The target is a lipase from Paenibacillus, an enzyme that hydrolyzes the ester bonds of lipids.

Target sequence: MGRALRYIAFGDSLTVGTGDPTREGFTARYRGMAEAALGRSVVLRNAGTNGATSGELLQYLRNEGDLRRGLATSDIVTITAGGNDLIRSAMPYLKSRDTGVLKRSLRTFGGNLRQIVRYTQLPVPAGKSPLVILVGLYNPISMLPEAEFWIKRFNQQMERLQSRTVRYVDVYSAFKGAESRLISDDLFHPNAEGYKRIAECIAQSVPLTSLAGGGGH

The starting design was a 69-residue minibinder: MTLQEKIEKLRGIVREKLSDPEIVETLSELLDEVAEMPEEEGEIYHRLLKAIAISLVYAHHDDYDSDLI

Here is the predicted structure of the unmutated complex.
């Protein structure tokens, strides 16, 4: 059927929906919101990978030509990445107390994310790029001030990639002060309500006018 | 649960669920450091170490593991 919009969700465990007992995550919820807003069918392919760093996501994308082509020819892409980069670098940081560990992780994340976004923007015969949505990080440990500093800098890497077709969505503000309500019992991943809140942030922050009849201004 | 009970629970999970002995040893050593902290500070760093452990466990599994909760 040639009129359905294609949505590919790419990323880590947040894209998978880990922590949500229903496994809908934000991706299935956002798909439904996009259908309602556009009055058009939206078909979701979930390409999430639990526990993946940005480097592992980039490697997967480099090795999977079908996924690369799918991303470049889709209508909507959501990307979640960076949380595992930061968490994985926290262990050597705690051992060494060298902030250089975190600075290198930030640089590596920025470079990897840029390459991932570039794959979504590669030229296709139709000449159209998908609407790419970079979902920001929240702070699951709000009482640790060092975490706030580094999470904000990771989010700044996402913000810097914004363009006409690439949009950053802030979820940090939505989770701050609401952690007990929005974060699952593992104290790390969102619960069902948290994933719904992420989907709402996307829907409220990113207009779909470019997809509604091909001429949204 | 007390902080000391949380630390020992996490130490057990780390030993059971993670296979890399260098990672297990490093996390166990960090948990020893947390055990020596004032309780308020120790609670915060225990949460951080739990998040690290969860991330590492999920790198090797497709399913949510409720034992980490």
């Amino acid at each position: 059927m040639g009129r359905a919009l294609r949505y590919i969700a790419f990323g880590d465990s947040l894209t998978v929906g880990t922590g949500d007992p229903t496994r809908e995550g934000f991706t299935a919820r956002y798909r439904g919101m996009a259908e309602a807003a556009l009055g058009r069918s939206v078909v979701l392919r979930n390409a999430g990978t639990n526990g993946a760093t940005s480097g592992e996501l980039l490697q997967y994308l480099r090795n999977e030509g079908d996924l690369r082509r799918g991303l470049a020819t889709s209508d909507i892409v959501t990307i979640t990445a960076g949380g595992n980069d930061l968490i994985r670098s926290a262990m050597p940081y705690l051992k060494s107390r060298d902030t250089g560990v975190l600075k290198r992780s930030l640089r590596t994340f920025g470079g990897n994310l840029r390459q991932i976004v570039r794959y979504t923007q590669l030229p296709v015969p139709a000449g159209k790029s998908p609407l790419v949505i970079l979902v920001g990080l929240y702070n699951p440990i709000s009482m640790l001030p060092e975490a706030e500093f580094w999470i904000k800098r990771f989010n700044q890497q996402m913000e810097r990639l914004q363009s006409r077709t690439v949009r950053y969505v802030d979820v940090y503000s939505a989770f701050k002060g609401a952690e007990s309500r929005l974060i699952s019992d593992d104290l790390f991943h969102p619960n069902a309500e948290g994933y719904k809140r992420i989907a709402e942030c996307i829907a409220q922050s990113v207009p779909l006018t470019s997809l509604a009849g091909g001429g949204g201004h | 649960m007390t902080l000391q009970e949380k630390i020992e629970k996490l130490r057990g999970i780390v030993r059971e669920k993670l296979s890399d002995p260098e990672i297990v040893e490093t996390l166990s050593e960090l948990l020893d450091e947390v055990a020596e902290m004032p309780e308020e500070e120790g609670e915060i760093y225990h949460r951080l170490l739990k998040a690290i452990a969860i991330s590492l466990v999920y790198a090797h599994h497709d399913d949510y593991d409720s034992d980490l909760i």

The site on the lipase combines a hydrophobic surface, including Ile87, Met91, Leu94, Ile141 and Phe188, with polar residues such as Asn50, Asn84 and Asp186. The binder met it with its second and third helices and the loop that follows them. All structures and binding effects here were computed, and would need confirming by experiment.

## Round 1: Ile23Val and Glu29Asp

In the binder's second helix, Ile23 rested on target Met91, while Glu29 grazed target Lys95. The predicted outcome of replacing both, compared with the start, was a wash. Valine still reached Met91, and aspartate made no lasting contact, suggesting that neither side chain needed its full length. The start was kept.

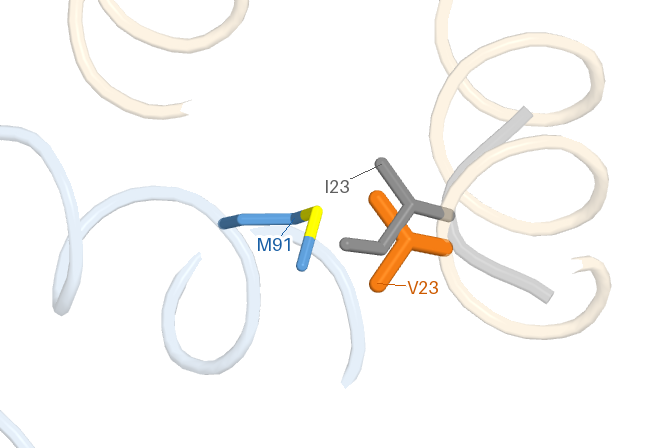
Ile23Val beside target Met91, with the old side chain gray, the new one orange and target residues blue. Dashes in these pictures mark polar contacts in a single prediction; only those that persist from model to model count as bonds in the text.

## Round 2: Leu30Lys

Binder Leu30, in the second helix, lay against target Leu94. When Leu30Lys was introduced, predicted binding declined. Lysine kept that contact and hydrogen-bonded to the Leu94 backbone, but its positive charge sat near target Arg97, and binder Tyr45 lost touch with Leu94. Repulsion and poorer packing probably outweighed the new bond.

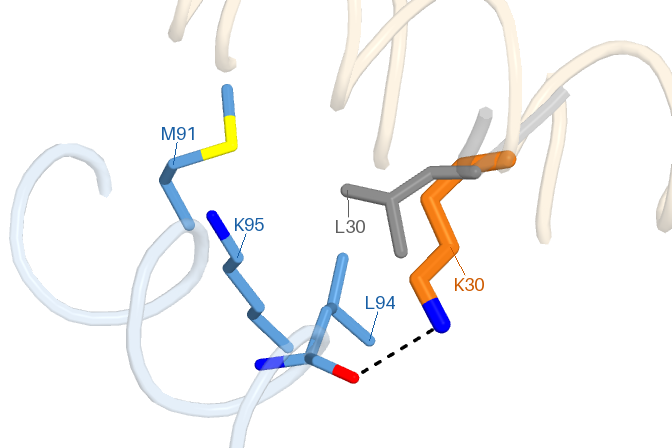
Leu30Lys with target Met91, Leu94 and Lys95.

## Round 3: Ala51Leu and Ala59Gln

In the binder's third helix, Ala51 touched target Phe188, and Ala59 brushed target Asn50, Gly51 and Arg88. With both replacements in place, computed binding stayed level. Leucine added packing against target Ile141, and glutamine hydrogen-bonded to target Glu56 and Arg88. The extra contacts brought no evident benefit, and neither replacement was kept.

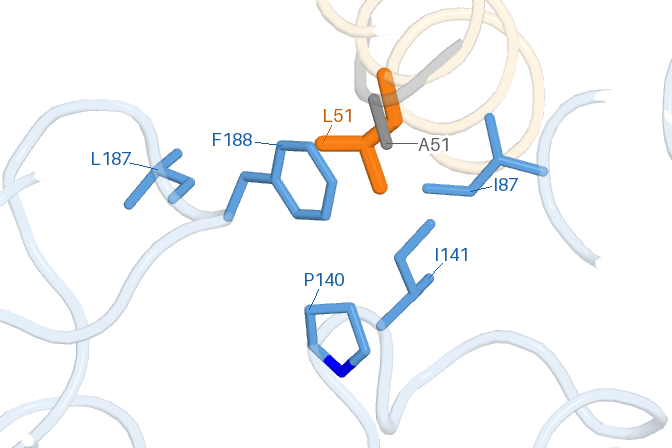
Ala51Leu with target Ile87, Pro140, Ile141, Leu187 and Phe188.

## Round 4: Ile52Tyr

Binder Ile52, in the third helix, nestled against target Ile87, Ala90 and Met91. Modelled binding after Ile52Tyr deteriorated sharply. Tyrosine touched target Arg88 in place of Ala90, and binder Tyr45 lost target Leu144, although other contacts formed. The ring may have been too bulky to fit without shifting the helix.

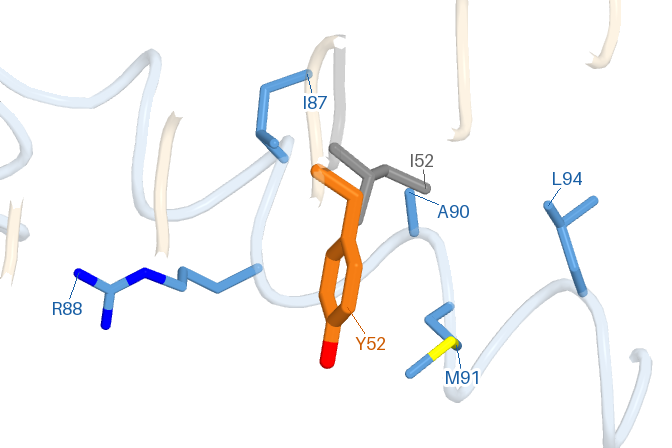
Ile52Tyr among target Ile87, Arg88, Ala90, Met91 and Leu94.

## Round 5: Asp62Ala

Asp62, in the binder's final loop, hydrogen-bonded through its backbone to target Asn50. The predicted outcome for Asp62Ala, against the starting design, was a large loss. The variant could not be placed reliably on the target, so contacts offer no explanation. Aspartate often stabilizes turns, and may have helped shape this loop.

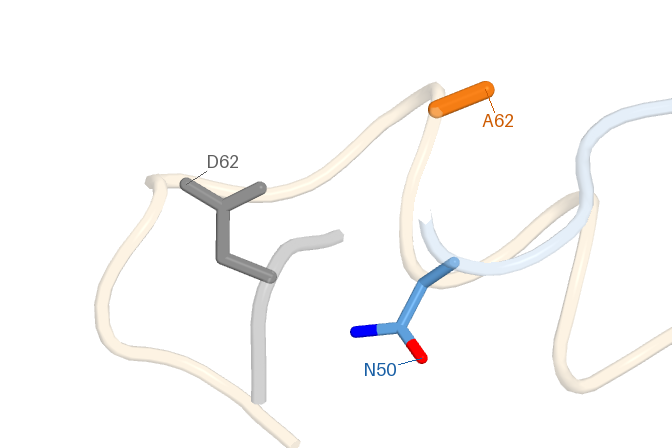
Asp62Ala near target Asn50, with the variant laid onto the earlier design's pose.

## Round 6: Leu27Lys

Binder Leu27 was another second-helix residue covering target Met91. When Leu27Lys was introduced, predicted binding declined steeply. Lysine still touched Met91, while the backbone bond to target Asn50 passed from binder Asp62 to His61. Placing a charge in a hydrophobic contact was probably the main cost.

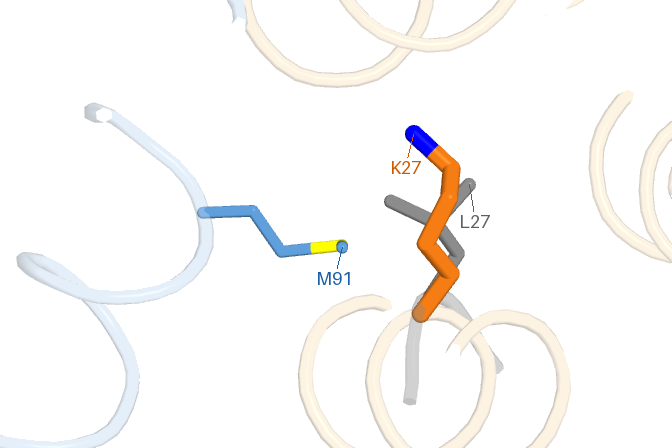
Leu27Lys beside target Met91.

## Round 7: Asp63Glu

Binder Asp63, in the final loop, had no stable partner on the target. With Asp63Glu in place, computed binding stayed level. Glutamate only skimmed target Asn50, consistent with a conservative change at the margin of the interface. The start remained the best design so far.

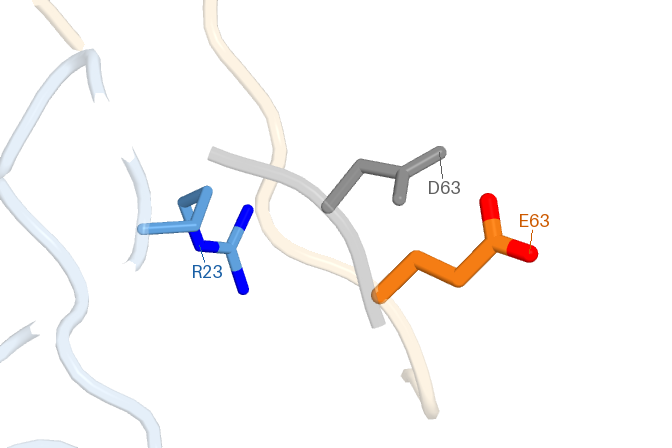
Asp63Glu with target Arg23.

## Round 8: Asp62Pro

This replacement also removed binder Asp62, whose backbone bonded to target Asn50. Predicted binding after Asp62Pro improved. Proline preserved that bond, and binder Lys50 and Ser66 gained contacts with target Asp186, while binder Tyr64 and Ile69 gave up some of theirs. Proline restricts the backbone and may have favored a useful loop shape that alanine could not support. Asp62Pro was carried forward.

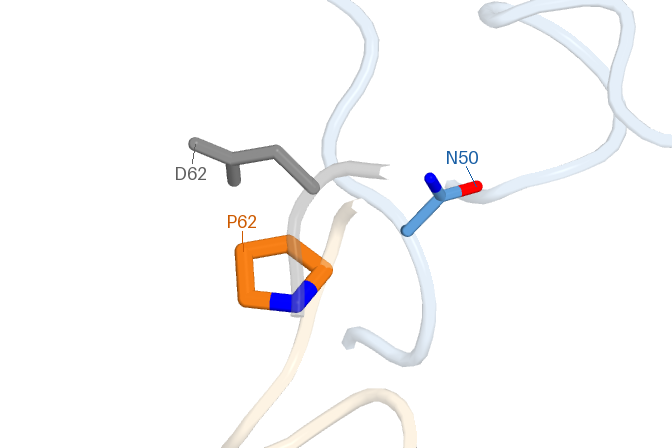
Asp62Pro beside target Asn50.

## Round 9: Ala51Gln and Asp67Ala

Binder Ala51 now touched target Ile87 and Phe188, while Asp67, in the binder's loop, sat near the similarly charged target Asp185 and Asp186. The predicted outcome for the pair, against the best design so far, was a gain. Glutamine kept the packing and hydrogen-bonded to the backbones of target Pro140 and Leu187, which a leucine side chain could not do. Ala67 removed a likely repulsion. Either change could account for the gain, and both were carried forward.

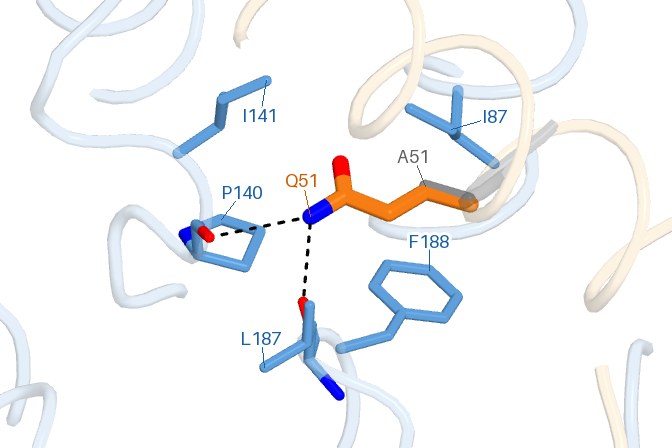
Ala51Gln with target Ile87, Pro140, Ile141, Leu187 and Phe188.

## Round 10: Pro62Ile

Binder Pro62 maintained the loop's backbone bond to target Asn50. When Pro62Ile was introduced into the best design so far, modelled binding declined. Isoleucine found no consistent contact, and binder Ser66 lost its hold on target Asp186. This again suggested that position 62 acted through loop shape, so proline stayed.

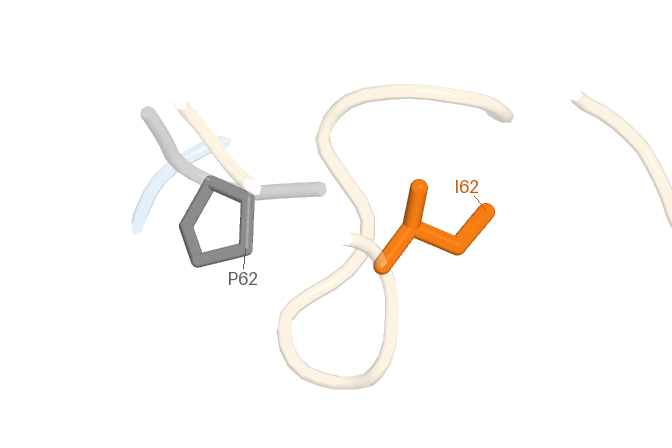
Pro62Ile, with the old binder laid onto the new pose and no target residue close enough to draw.

## Round 11: Tyr58Leu

Binder Tyr58, late in the third helix, leaned on target Thr18, Asn50 and His189. With Tyr58Leu in place, predicted binding rose. Leucine retained only Asn50, but binder Leu48, Lys50 and Ala59 gained contacts with target Ile141, Leu187 and Gly51, respectively. The smaller side chain may have let the helix settle more snugly. Tyr58Leu was carried forward.

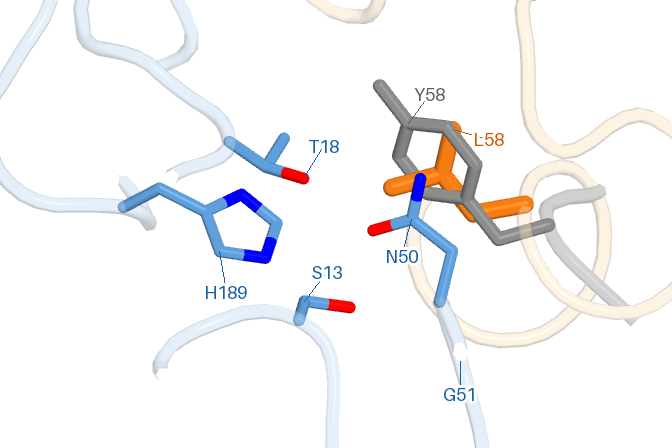
Tyr58Leu with target Ser13, Thr18, Asn50, Gly51 and His189.

## Round 12: Ile52Ala

Binder Ile52 still sat against target Ile87, Ala90 and Met91. Computed binding after Ile52Ala remained comparable. Alanine reached only Ile87, but binder Leu48 picked up Ile87 and Ala90, perhaps compensating. The position seemed to tolerate a smaller side chain far better than a bulky ring. Isoleucine was retained.

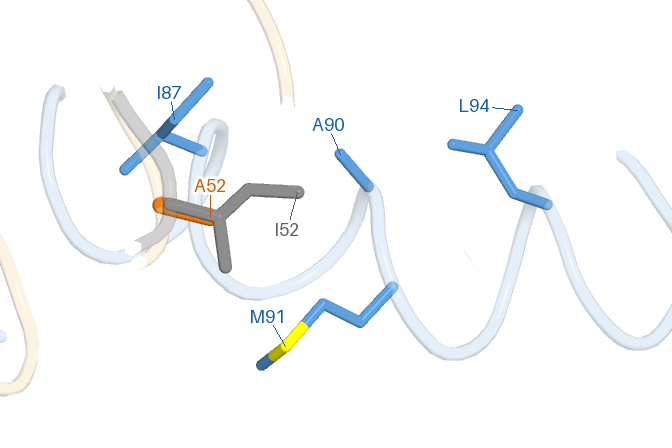
Ile52Ala among target Ile87, Ala90, Met91 and Leu94.

## Round 13: Glu29Ser

Binder Glu29 by now formed a salt bridge with target Lys95. The predicted outcome for Glu29Ser, against the best design so far, was a wash. Serine hydrogen-bonded to Lys95 and binder Glu33 took over the salt bridge, which probably made Glu29 dispensable. The replacement was not kept.

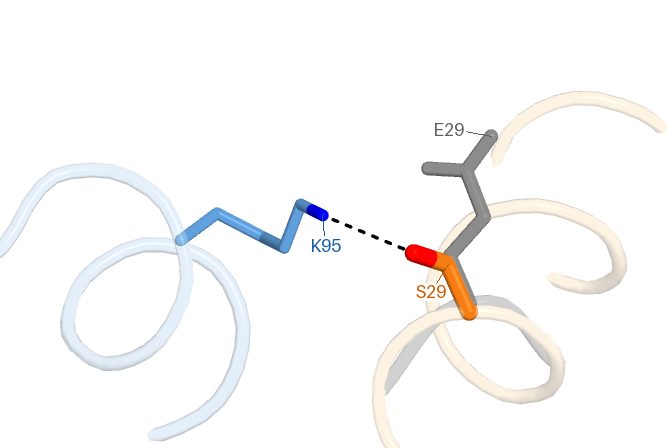
Glu29Ser beside target Lys95.

## Round 14: Ser55Arg and Ala59Ser

In the binder's third helix, Ser55 hydrogen-bonded to target Asn84 and Arg88, and Ala59 lay on target Gly51. When both replacements were introduced, predicted binding declined severely. Arginine traded those bonds for one to the backbone of target Gly83, Ser59 made only glancing contact, and binder Arg47 lost both its bonds to the target backbone. Crowding by arginine is a plausible cause, though neither replacement was tried alone.

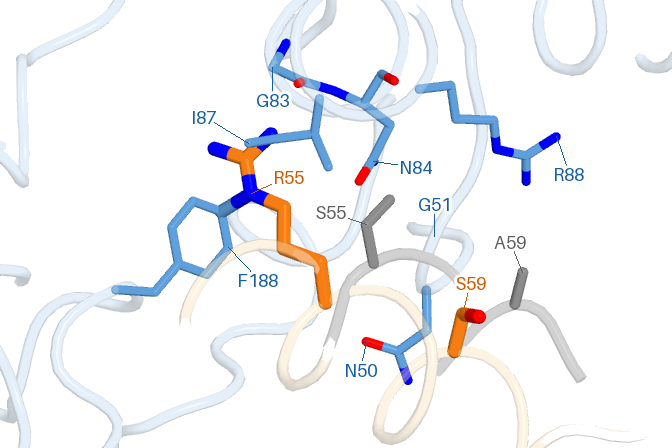
Ser55Arg and Ala59Ser with target Asn50, Gly51, Gly83, Asn84, Ile87, Arg88 and Phe188.

## Round 15: Leu30Tyr and Arg47Ile

Binder Leu30 touched target Leu94 and Lys95. Arg47, in the binder's third helix, bonded to the backbones of target Pro140 and Leu187 and lay along Ile141 and Met143. With both replacements in place, predicted binding fell far below that of the best design so far. No dependable binding arrangement emerged. Isoleucine cannot supply arginine's hydrogen bonds, and tyrosine may have crowded its neighbors, but their effects could not be separated.

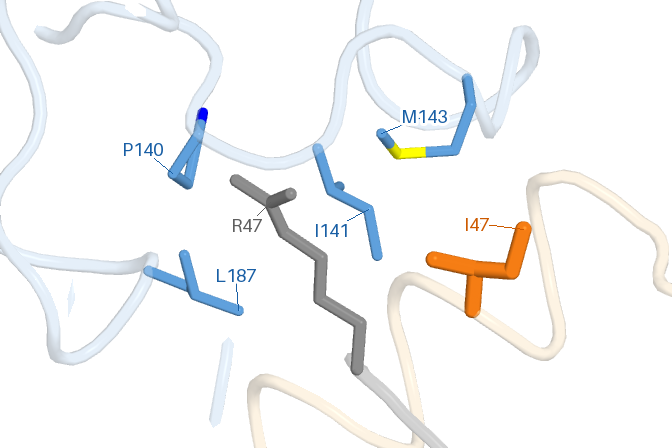
Arg47Ile with target Pro140, Ile141, Met143 and Leu187, the variant laid onto the earlier design's pose.

## The best design and what the target favors

The best design overall carried Ala51Gln, Tyr58Leu, Asp62Pro and Asp67Ala. It was predicted to bind far better than the start, and its interface was modelled with confidence.

Final sequence: MTLQEKIEKLRGIVREKLSDPEIVETLSELLDEVAEMPEEEGEIYHRLLKQIAISLVLAHHPDYDSALI

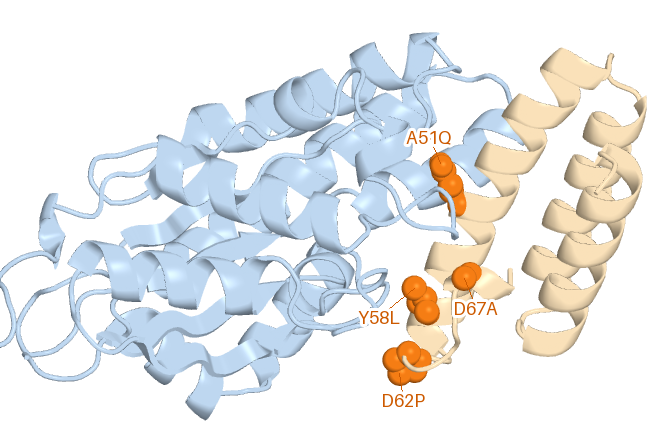
The final complex, with the target pale blue, the binder pale orange and side chains that differ from the start as orange spheres.

The predictions favor hydrophobic side chains at binder positions 27 and 30, covering target Met91 and Leu94. Along the third helix, the favored design packs Ile44, Tyr45, Leu48 and Ile54 against the target, reaches the target backbone with the long hydrogen-bond donors Arg47 and Gln51, and keeps a small polar serine at 55. Support for those last three, and for an uncharged residue at 67 near the target's aspartates, comes only from paired replacements.

The predictions also favor leucine over tyrosine at binder position 58 and proline at 62, while leaving some freedom at 23, 29 and 63. They argue against lysine at 27 or 30, a bulky ring at 52, alanine or isoleucine at 62, and probably a large side chain at 55.